Antibody side chains at the surface of flagellin N-methylase

The starting design is an antibody Fv, a pair of heavy and light variable domains, modelled against bacterial flagellin N-methylase with its heavy-chain loops making most of the contact.

Target sequence: MMLKSGFDFGFDPGACADCGGRCCRGDSGYIWVNQREIQSIIRFLGANPIDFMEACIRRVDNRLSIGERQVGTGFQCVFLEMTPKARCRIYPVRPMQCRTFPFWDRYRNRPPKDECSGIREPA

Starting design: VH: EVQLVESGGGLVQPGGSLRLSCAASGFTLRFVYIHWVRQAPGKGLEWVAVISLFTGKTAYADSVKGRFTISADTSKNTAYLQMNSLRAEDTAVYYCARSLLNRNYALDYWGQGTLVTVSS VL: DIQMTQSPSSLSASVGDRVTITCRASQDISSGLAWYQQKPGKAPKLLIYSASSLQSGVPSRFSGSGSGTDFTLTISSLQPEDFATYYCQQDDDILVTFGQGTKVEIK

Backbone model:
Amino acid sequence: MMLKSGFDFGFDPGACADCGGRCCRGDSGYIWVNQREIQSIIRFLGANPIDFMEACIRRVDNRLSIGERQVGTGFQCVFLEMTPKARCRIYPVRPMQCRTFPFWDRYRNRPPKDECSGIREPA
Amino acid sequence: EVQLVESGGGLVQPGGSLRLSCAASGFTLRFVYIHWVRQAPGKGLEWVAVISLFTGKTAYADSVKGRFTISADTSKNTAYLQMNSLRAEDTAVYYCARSLLNRNYALDYWGQGTLVTVSS
Amino acid sequence: DIQMTQSPSSLSASVGDRVTITCRASQDISSGLAWYQQKPGKAPKLLIYSASSLQSGVPSRFSGSGSGTDFTLTISSLQPEDFATYYCQQDDDILVTFGQGTKVEIK
């Protein structure tokens, strides 16, 4: 179980194996990426950079986000694969925002239980 | 430059089969959906099928389900529509078109179409 | 399936007119709507995606608006080259559907 100072909960990363990708779907949102993170993802996928940028990245004002697509009334990250089992296709190189979840400042006293099945009570 | 070129259309008898091809150039299929959309003479647009080249997932219009199969060969950068048990109402110009993963199913590039005529 | 209903089915207008075409979805599709222009003998051309985003290379006289179930394509000043049939398309569901089309004729 992972703990972080200033948070009133712990996190079990083992729960991600059966999670169903909850942090990667739901309401529309942004997964902010910088150029170094983009290059790491491109290298990991062995992707053509032009095709990758056009299909997988969206520009929001002067920032870049990983793209999403609408599925019913919700949204999914373009890298969420639901079959045969939910997984992030870029998990080893996922952006810092995804790596630090669920230990974000807004959750210090409000654990994101709806978005993360790995939330645990500290001992 | 992004292009889609359909081929394989022609005259076929009811109950026959045809295989349409959609050759892509200027982009690779990895991060796109490829769709087939048809238009009967003097009629509107009718969506037929889609394949995700990222996940392999497919979907079909009810009017063609069980008779048509969409597929792709990434090594040839080409998508296909296998049409079996053809009927007169399948007569149409068949377009292939693409949509990007991050743009849902909006069809940003279309081929010029290939005519399929199903007639005795 | 999501049903898409366009209105009107046809219209006549003069060069310079403001033209409005509407599209209604049978259920809430949020902003998952695209607009296409098709000229006789040609493939359709994407004009608007995500209800209001203008596709690259499309003239700024075209604009889209709406969300939920009611959507509008507007041509602010009709040009002679805008004679065409226009289609809306829901792109919210993988089972894509089109409206029946609106034919725009130049007076």

Residues marked heavy or light belong to the antibody and are numbered sequentially along each chain. Heavy Phe31 in CDR-H1 lies among target Leu45, Ala47, Asp51, Phe52, Ala55 and Cys56, while heavy Phe54 in CDR-H2 rests against target Phe79 and Arg89. CDR-H3 reaches from target Glu54 and Ala55 across to Arg69, Gln70 and Val78, and light Asp92 hydrogen-bonds to target Gln70.

All structures and outcomes here are computed predictions, with no experimental test behind them. Each variant is built on and compared with the reference, the best design so far, which at first is the starting design.

What does heavy p.Arg30Trp + heavy p.Leu101Val do? Predicted affinity falls sharply. In the reference, heavy Arg30 lies against target Leu45 and hydrogen-bonds to its backbone, and heavy Leu101 touches target Val78. Tryptophan is bulkier and more rigid than arginine, and valine is shorter than leucine, but the variant cannot be placed reliably enough to say which matters.

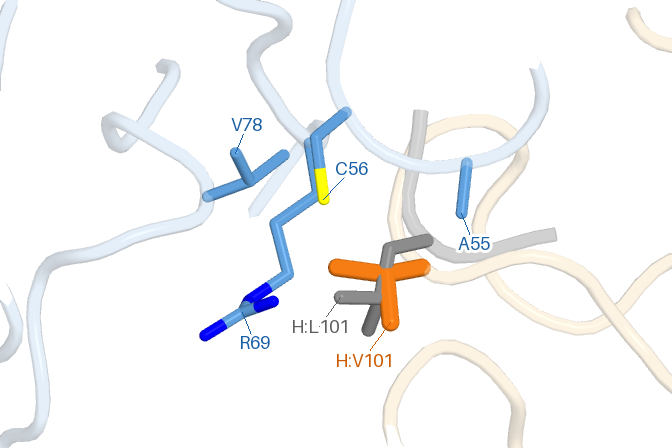
Heavy p.Leu101Val near target Ala55, Cys56, Arg69 and Val78, with the old side chain gray, the new one orange and target residues blue. Throughout, dashed lines are the polar contacts of just the one model drawn; the text goes by what most predictions agree on, which may be fewer bonds.

How does heavy p.Phe31Arg + heavy p.Leu101Ile fare? It is predicted to be strongly deleterious. No dependable pose emerges. A charged arginine would plausibly suit the largely nonpolar surroundings of heavy Phe31 poorly, although the altered branching beside target Val78 may also contribute.

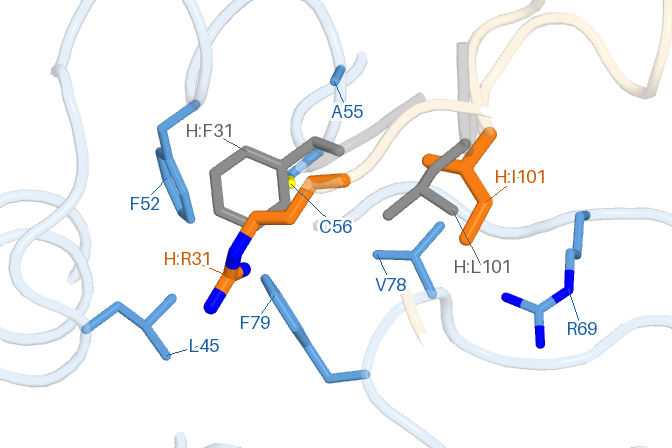
Heavy p.Phe31Arg + heavy p.Leu101Ile laid onto the earlier design's pose, with target Leu45, Phe52, Ala55 and Val78.

What follows from heavy p.Thr28Ile + heavy p.Arg30Lys? The pair is predicted to be neutral, and the reference stays. Heavy Ile28 keeps the backbone hydrogen bond to target Asp51 but lacks the hydroxyl through which threonine also bonded to it. Heavy Lys30 still bonds to the backbone of target Leu45, though it no longer packs there, and heavy Phe31 loses touch with target Asp51. The lost contacts appear dispensable in this combination.

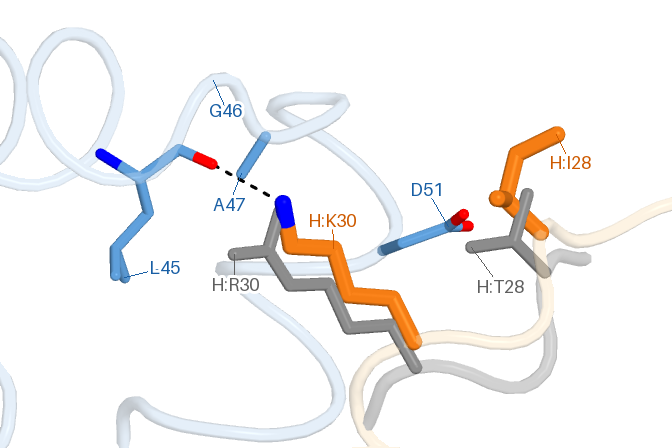
Heavy p.Thr28Ile + heavy p.Arg30Lys beside target Leu45, Gly46, Ala47 and Asp51.

What happens with heavy p.Phe54Gln + heavy p.Arg98Asn? The modelled interaction gets much weaker. These replacements remove the aromatic ring that meets target Phe79 and Arg89, along with the CDR-H3 charge that forms a salt bridge with target Glu54. Either loss could be costly, and the new contacts are uncertain.

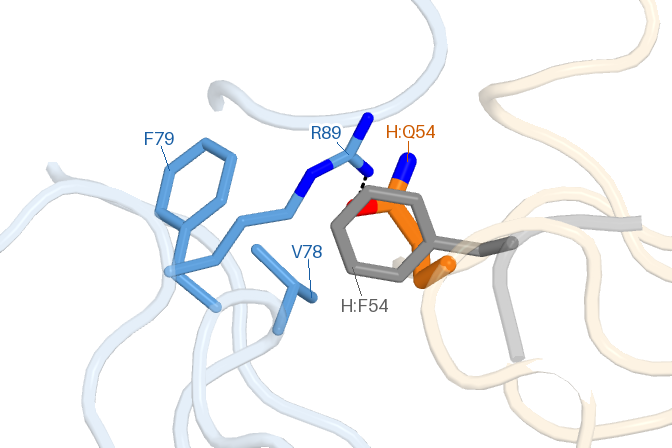
Heavy p.Phe54Gln with target Val78, Phe79 and Arg89.

How does heavy p.Phe54Gly + heavy p.Leu101Met compare? It is predicted to diminish binding. Glycine offers no side chain to target Phe79, and methionine puts a more flexible chain where leucine met target Val78. Poorer packing is a reasonable guess, though there is no trustworthy pose to confirm it.

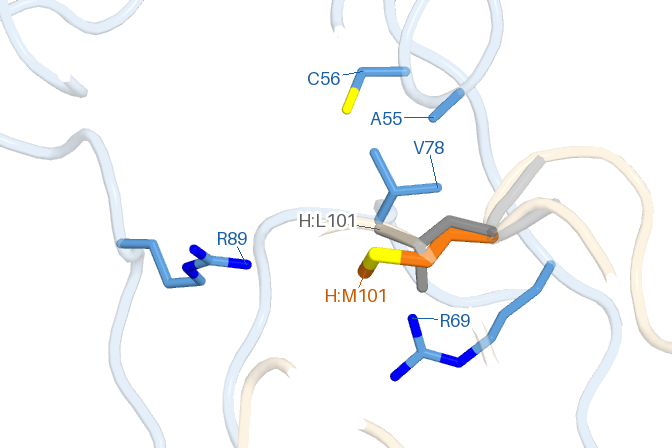
Heavy p.Leu101Met with target Ala55, Cys56, Arg69, Val78 and Arg89.

What comes of heavy p.Leu101Val + light p.Ser31Thr? Predicted affinity falls. Light Ser31, in CDR-L1, only grazes target Gln70 in the reference, so suspicion leans toward the change beside target Val78. However, the variant's placement is unresolved, and threonine's extra methyl group cannot be ruled out.

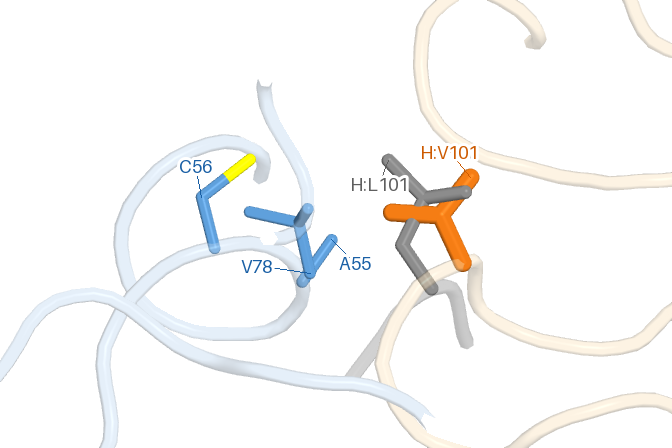
Heavy p.Leu101Val beside target Ala55, Cys56 and Val78.

What is the effect of heavy p.Ser52Asp? It is predicted to boost binding, and this variant becomes the reference. Neither serine nor aspartate at this CDR-H2 position holds a lasting contact with the target, and elsewhere heavy Phe31 loses its packing against target Asp51. The contacts do not explain the gain.

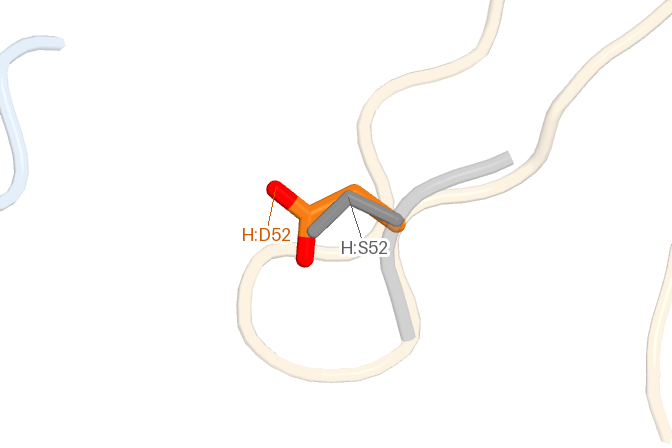
Heavy p.Ser52Asp, with no target residue close enough to be drawn.

Does heavy p.Lys57Asn change anything? Predicted affinity holds about level, so the replacement is not kept. The CDR-H2 lysine has no steady partner, and asparagine merely brushes target Thr83. A position this peripheral seems not to need its positive charge.

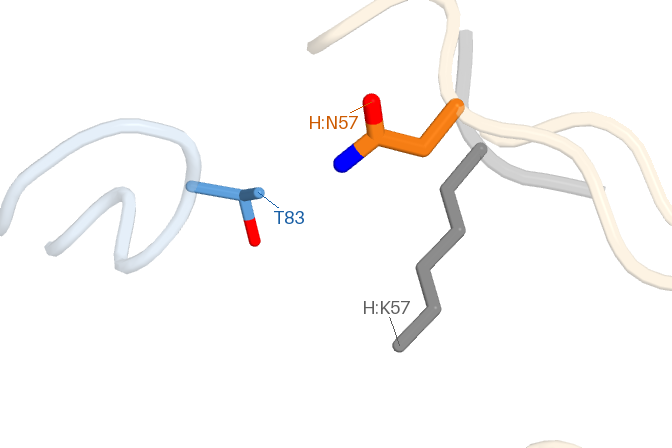
Heavy p.Lys57Asn near target Thr83.

What about heavy p.Tyr33Asp + heavy p.Asn104Gly? The modelled interaction is about as strong as before, and the reference stands. Heavy Asp33 forms a salt bridge with target Arg69 in place of tyrosine's hydrogen bond. Heavy Gly104 gives up asparagine's packing against target Arg69 and Gln70 and its bond to the Gln70 backbone. Meanwhile, the backbones of heavy Leu100, Leu101 and Gly104 bond to target Arg69, and heavy Tyr105 settles against it. The gains and losses may simply cancel.

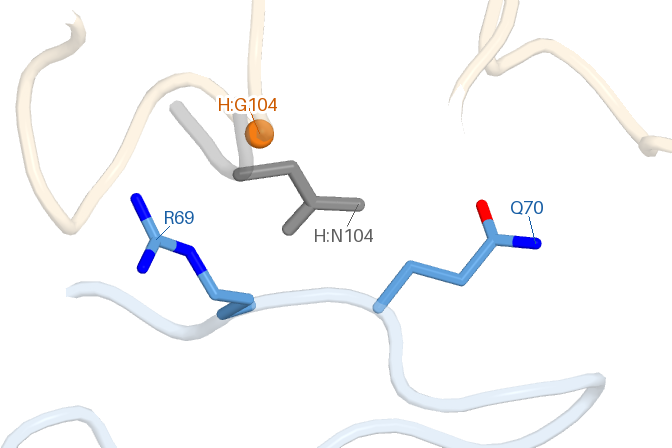
Heavy p.Asn104Gly with target Arg69 and Gln70.

How does the design respond to heavy p.Leu100His? Predicted affinity falls steeply. This CDR-H3 leucine lies against the target helix at Glu54 and Ala55. The histidine variant has no reliable pose, but as the only replacement it carries the blame, perhaps because a flat, polar ring fits this surface less well than an aliphatic chain.

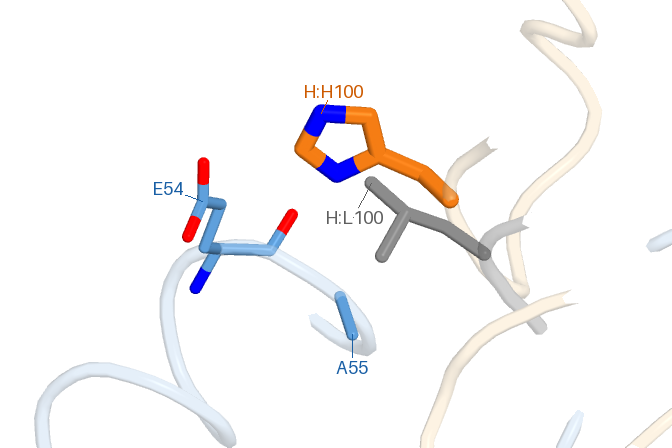
Heavy p.Leu100His beside target Glu54 and Ala55.

Where does heavy p.Arg30Glu + heavy p.Leu101Val lead? It is predicted to diminish binding greatly. In the current reference, heavy Arg30 packs against target Leu45 and bonds to the backbone of Leu45 and Gly46. Glutamate cannot donate such bonds and only skims target Ala47 and Asn48. Heavy Val101 still meets target Val78 and adds Ala55. Farther off, heavy Asn104 gains a bond to target Gln70 but stops packing against Arg69, and light Ile29 and Asp92 lose contacts with target Gln70 and Gly72, respectively. The disturbance is widespread and cannot be assigned to either replacement alone.

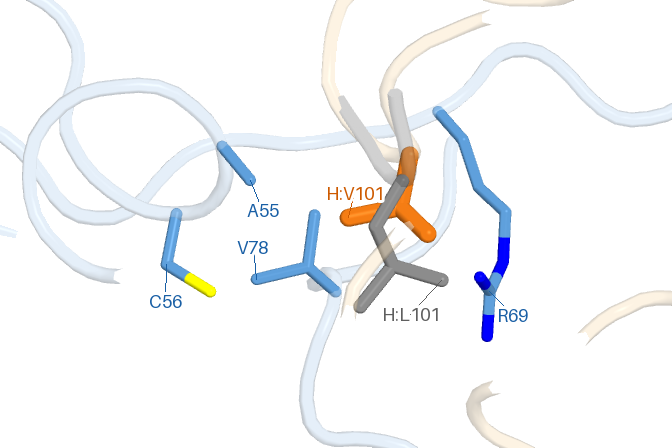
Heavy p.Leu101Val among target Ala55, Cys56, Arg69 and Val78.

What does heavy p.Phe31Asn + light p.Ile29Phe bring? The modelled interaction gets far weaker. A small polar asparagine probably cannot cover target Leu45, Ala47, Phe52 and Cys56 as phenylalanine does. A larger residue at light position 29 might also disturb its backbone bond to target Gln70. Without a settled pose, both ideas remain conjecture.

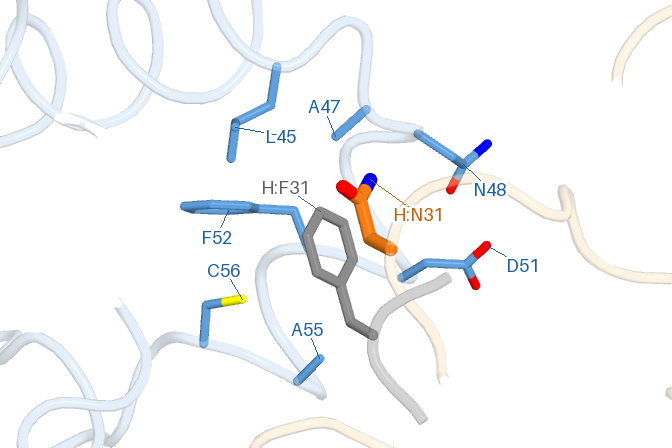
Heavy p.Phe31Asn with target Leu45, Ala47, Phe52 and Cys56.

How does heavy p.Arg30Gly + heavy p.Tyr33Phe turn out? The pair is predicted to be deleterious. Heavy Gly30 retains none of arginine's hold on target Leu45 and Gly46. Heavy Phe33 lacks the hydroxyl for bonding to target Arg69 and scarcely reaches it. Losing these polar links with nothing in return is a likely cause.

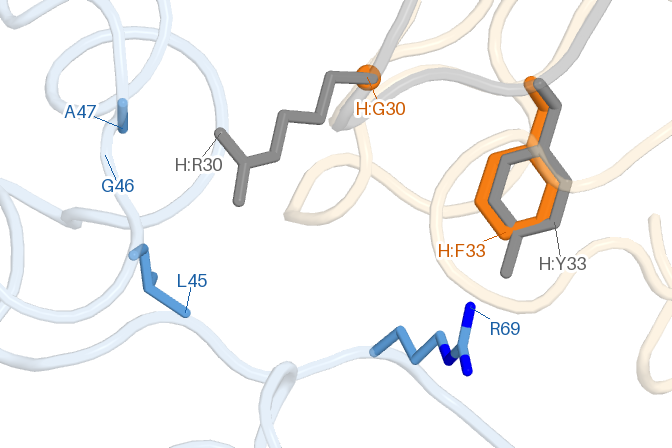
Heavy p.Arg30Gly + heavy p.Tyr33Phe with target Leu45, Gly46, Ala47 and Arg69.

What results from heavy p.Phe31Tyr? Predicted affinity falls a long way. Tyrosine still rests against target Leu45, Ala47 and Cys56 but no longer against Phe52. Heavy Arg30 also loses its packing with target Leu45, as does light Asp92 with target Gly72. Since the only addition is a hydroxyl, this nonpolar patch appears to have little tolerance for extra bulk or polarity.

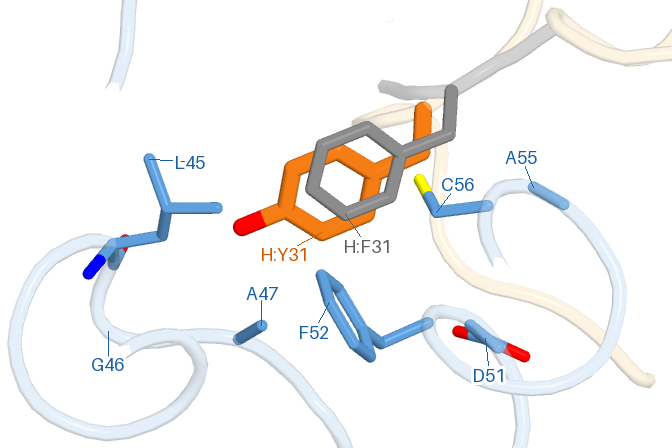
Heavy p.Phe31Tyr among target Leu45, Ala47, Phe52 and Cys56.

How does heavy p.Asn102Met + light p.Asp92Asn perform? The modelled interaction gets stronger, and both replacements join heavy Asp52 in the reference. In CDR-H3, heavy Met102 gives up asparagine's side-chain bonds to the backbone of target Glu54, Ala55 and Ile57. It keeps the backbone-to-backbone bond with target Ala55 and extends its packing from Ala55 to Cys56, Ile57, Arg58 and Gly67. In CDR-L3, light Asn92 stays against target Gly72 but drops the bond to Gln70, and heavy Asn104 stops packing against target Gln70. Methionine's broader contact may outweigh these losses, although neither replacement is tested alone.

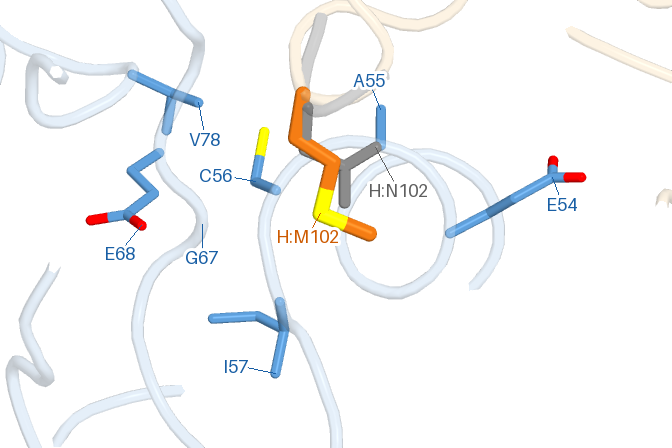
Heavy p.Asn102Met with target Glu54, Ala55, Cys56, Ile57 and Gly67.

What happens with heavy p.Arg30Gln + heavy p.Thr55Asn? Predicted affinity rises, making this variant the reference. Heavy Gln30 preserves the bond to the backbone of target Leu45 and adds packing against Ala47. Heavy Asn55, in CDR-H2, lies against target Glu81 as threonine did and gains a hydrogen bond to Arg89. Target Arg69 now bonds to heavy Asn104 instead of heavy Tyr33. Each new amide keeps an old contact while adding to it, so either or both may be responsible.

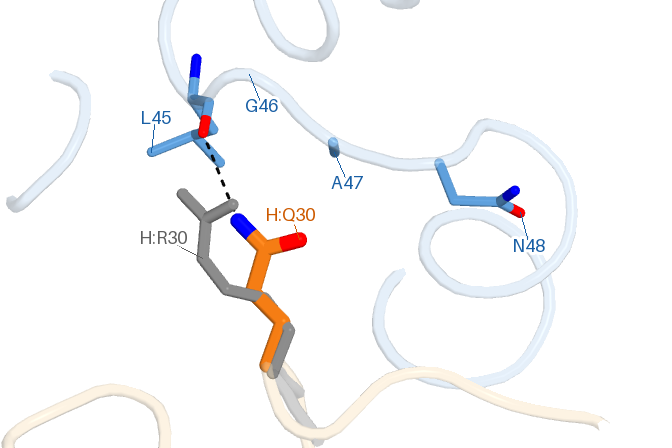
Heavy p.Arg30Gln beside target Leu45, Gly46, Ala47 and Asn48.

The best design overall carries heavy p.Arg30Gln + heavy p.Ser52Asp + heavy p.Thr55Asn + heavy p.Asn102Met + light p.Asp92Asn. Its predicted affinity is far above that of the starting design, and its interface is modelled with confidence.

Final design: VH: EVQLVESGGGLVQPGGSLRLSCAASGFTLQFVYIHWVRQAPGKGLEWVAVIDLFNGKTAYADSVKGRFTISADTSKNTAYLQMNSLRAEDTAVYYCARSLLMRNYALDYWGQGTLVTVSS VL: DIQMTQSPSSLSASVGDRVTITCRASQDISSGLAWYQQKPGKAPKLLIYSASSLQSGVPSRFSGSGSGTDFTLTISSLQPEDFATYYCQQDNDILVTFGQGTKVEIK

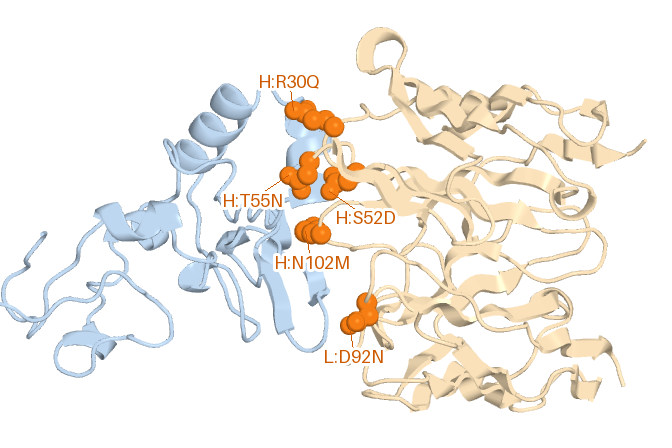
The whole final complex, with the target pale blue, the antibody pale orange and side chains that differ from the start as orange spheres.

Against this target, the predictions favor a closely fitted nonpolar core. The clearest cases are phenylalanine at heavy 31, against target Leu45, Phe52 and Cys56, and leucine at heavy 100, against target Glu54 and Ala55. Paired replacements give less direct support to heavy Phe54 on target Phe79, heavy Leu101 on target Val78, heavy Met102 along target Ala55 to Arg58, and the salt bridge from heavy Arg98 to target Glu54.

Around that core, the predictions favor hydrogen bonds. Heavy 30 seems to need a long, flexible donor for the backbone of target Leu45, such as glutamine, arginine or lysine. Heavy Asn55 supplies a partner for target Arg89, while CDR-H3 and the light chain, including light Asn92, engage target Arg69, Gln70 and Gly72. Aspartate is favored at heavy 52 despite having no steady contact. The predictions argue against polar or charged groups at heavy 31, even tyrosine's hydroxyl, and against histidine at heavy 100. More tentatively, they discourage removing the ring at heavy 54, replacing heavy Leu101, and placing tryptophan, glutamate or glycine at heavy 30.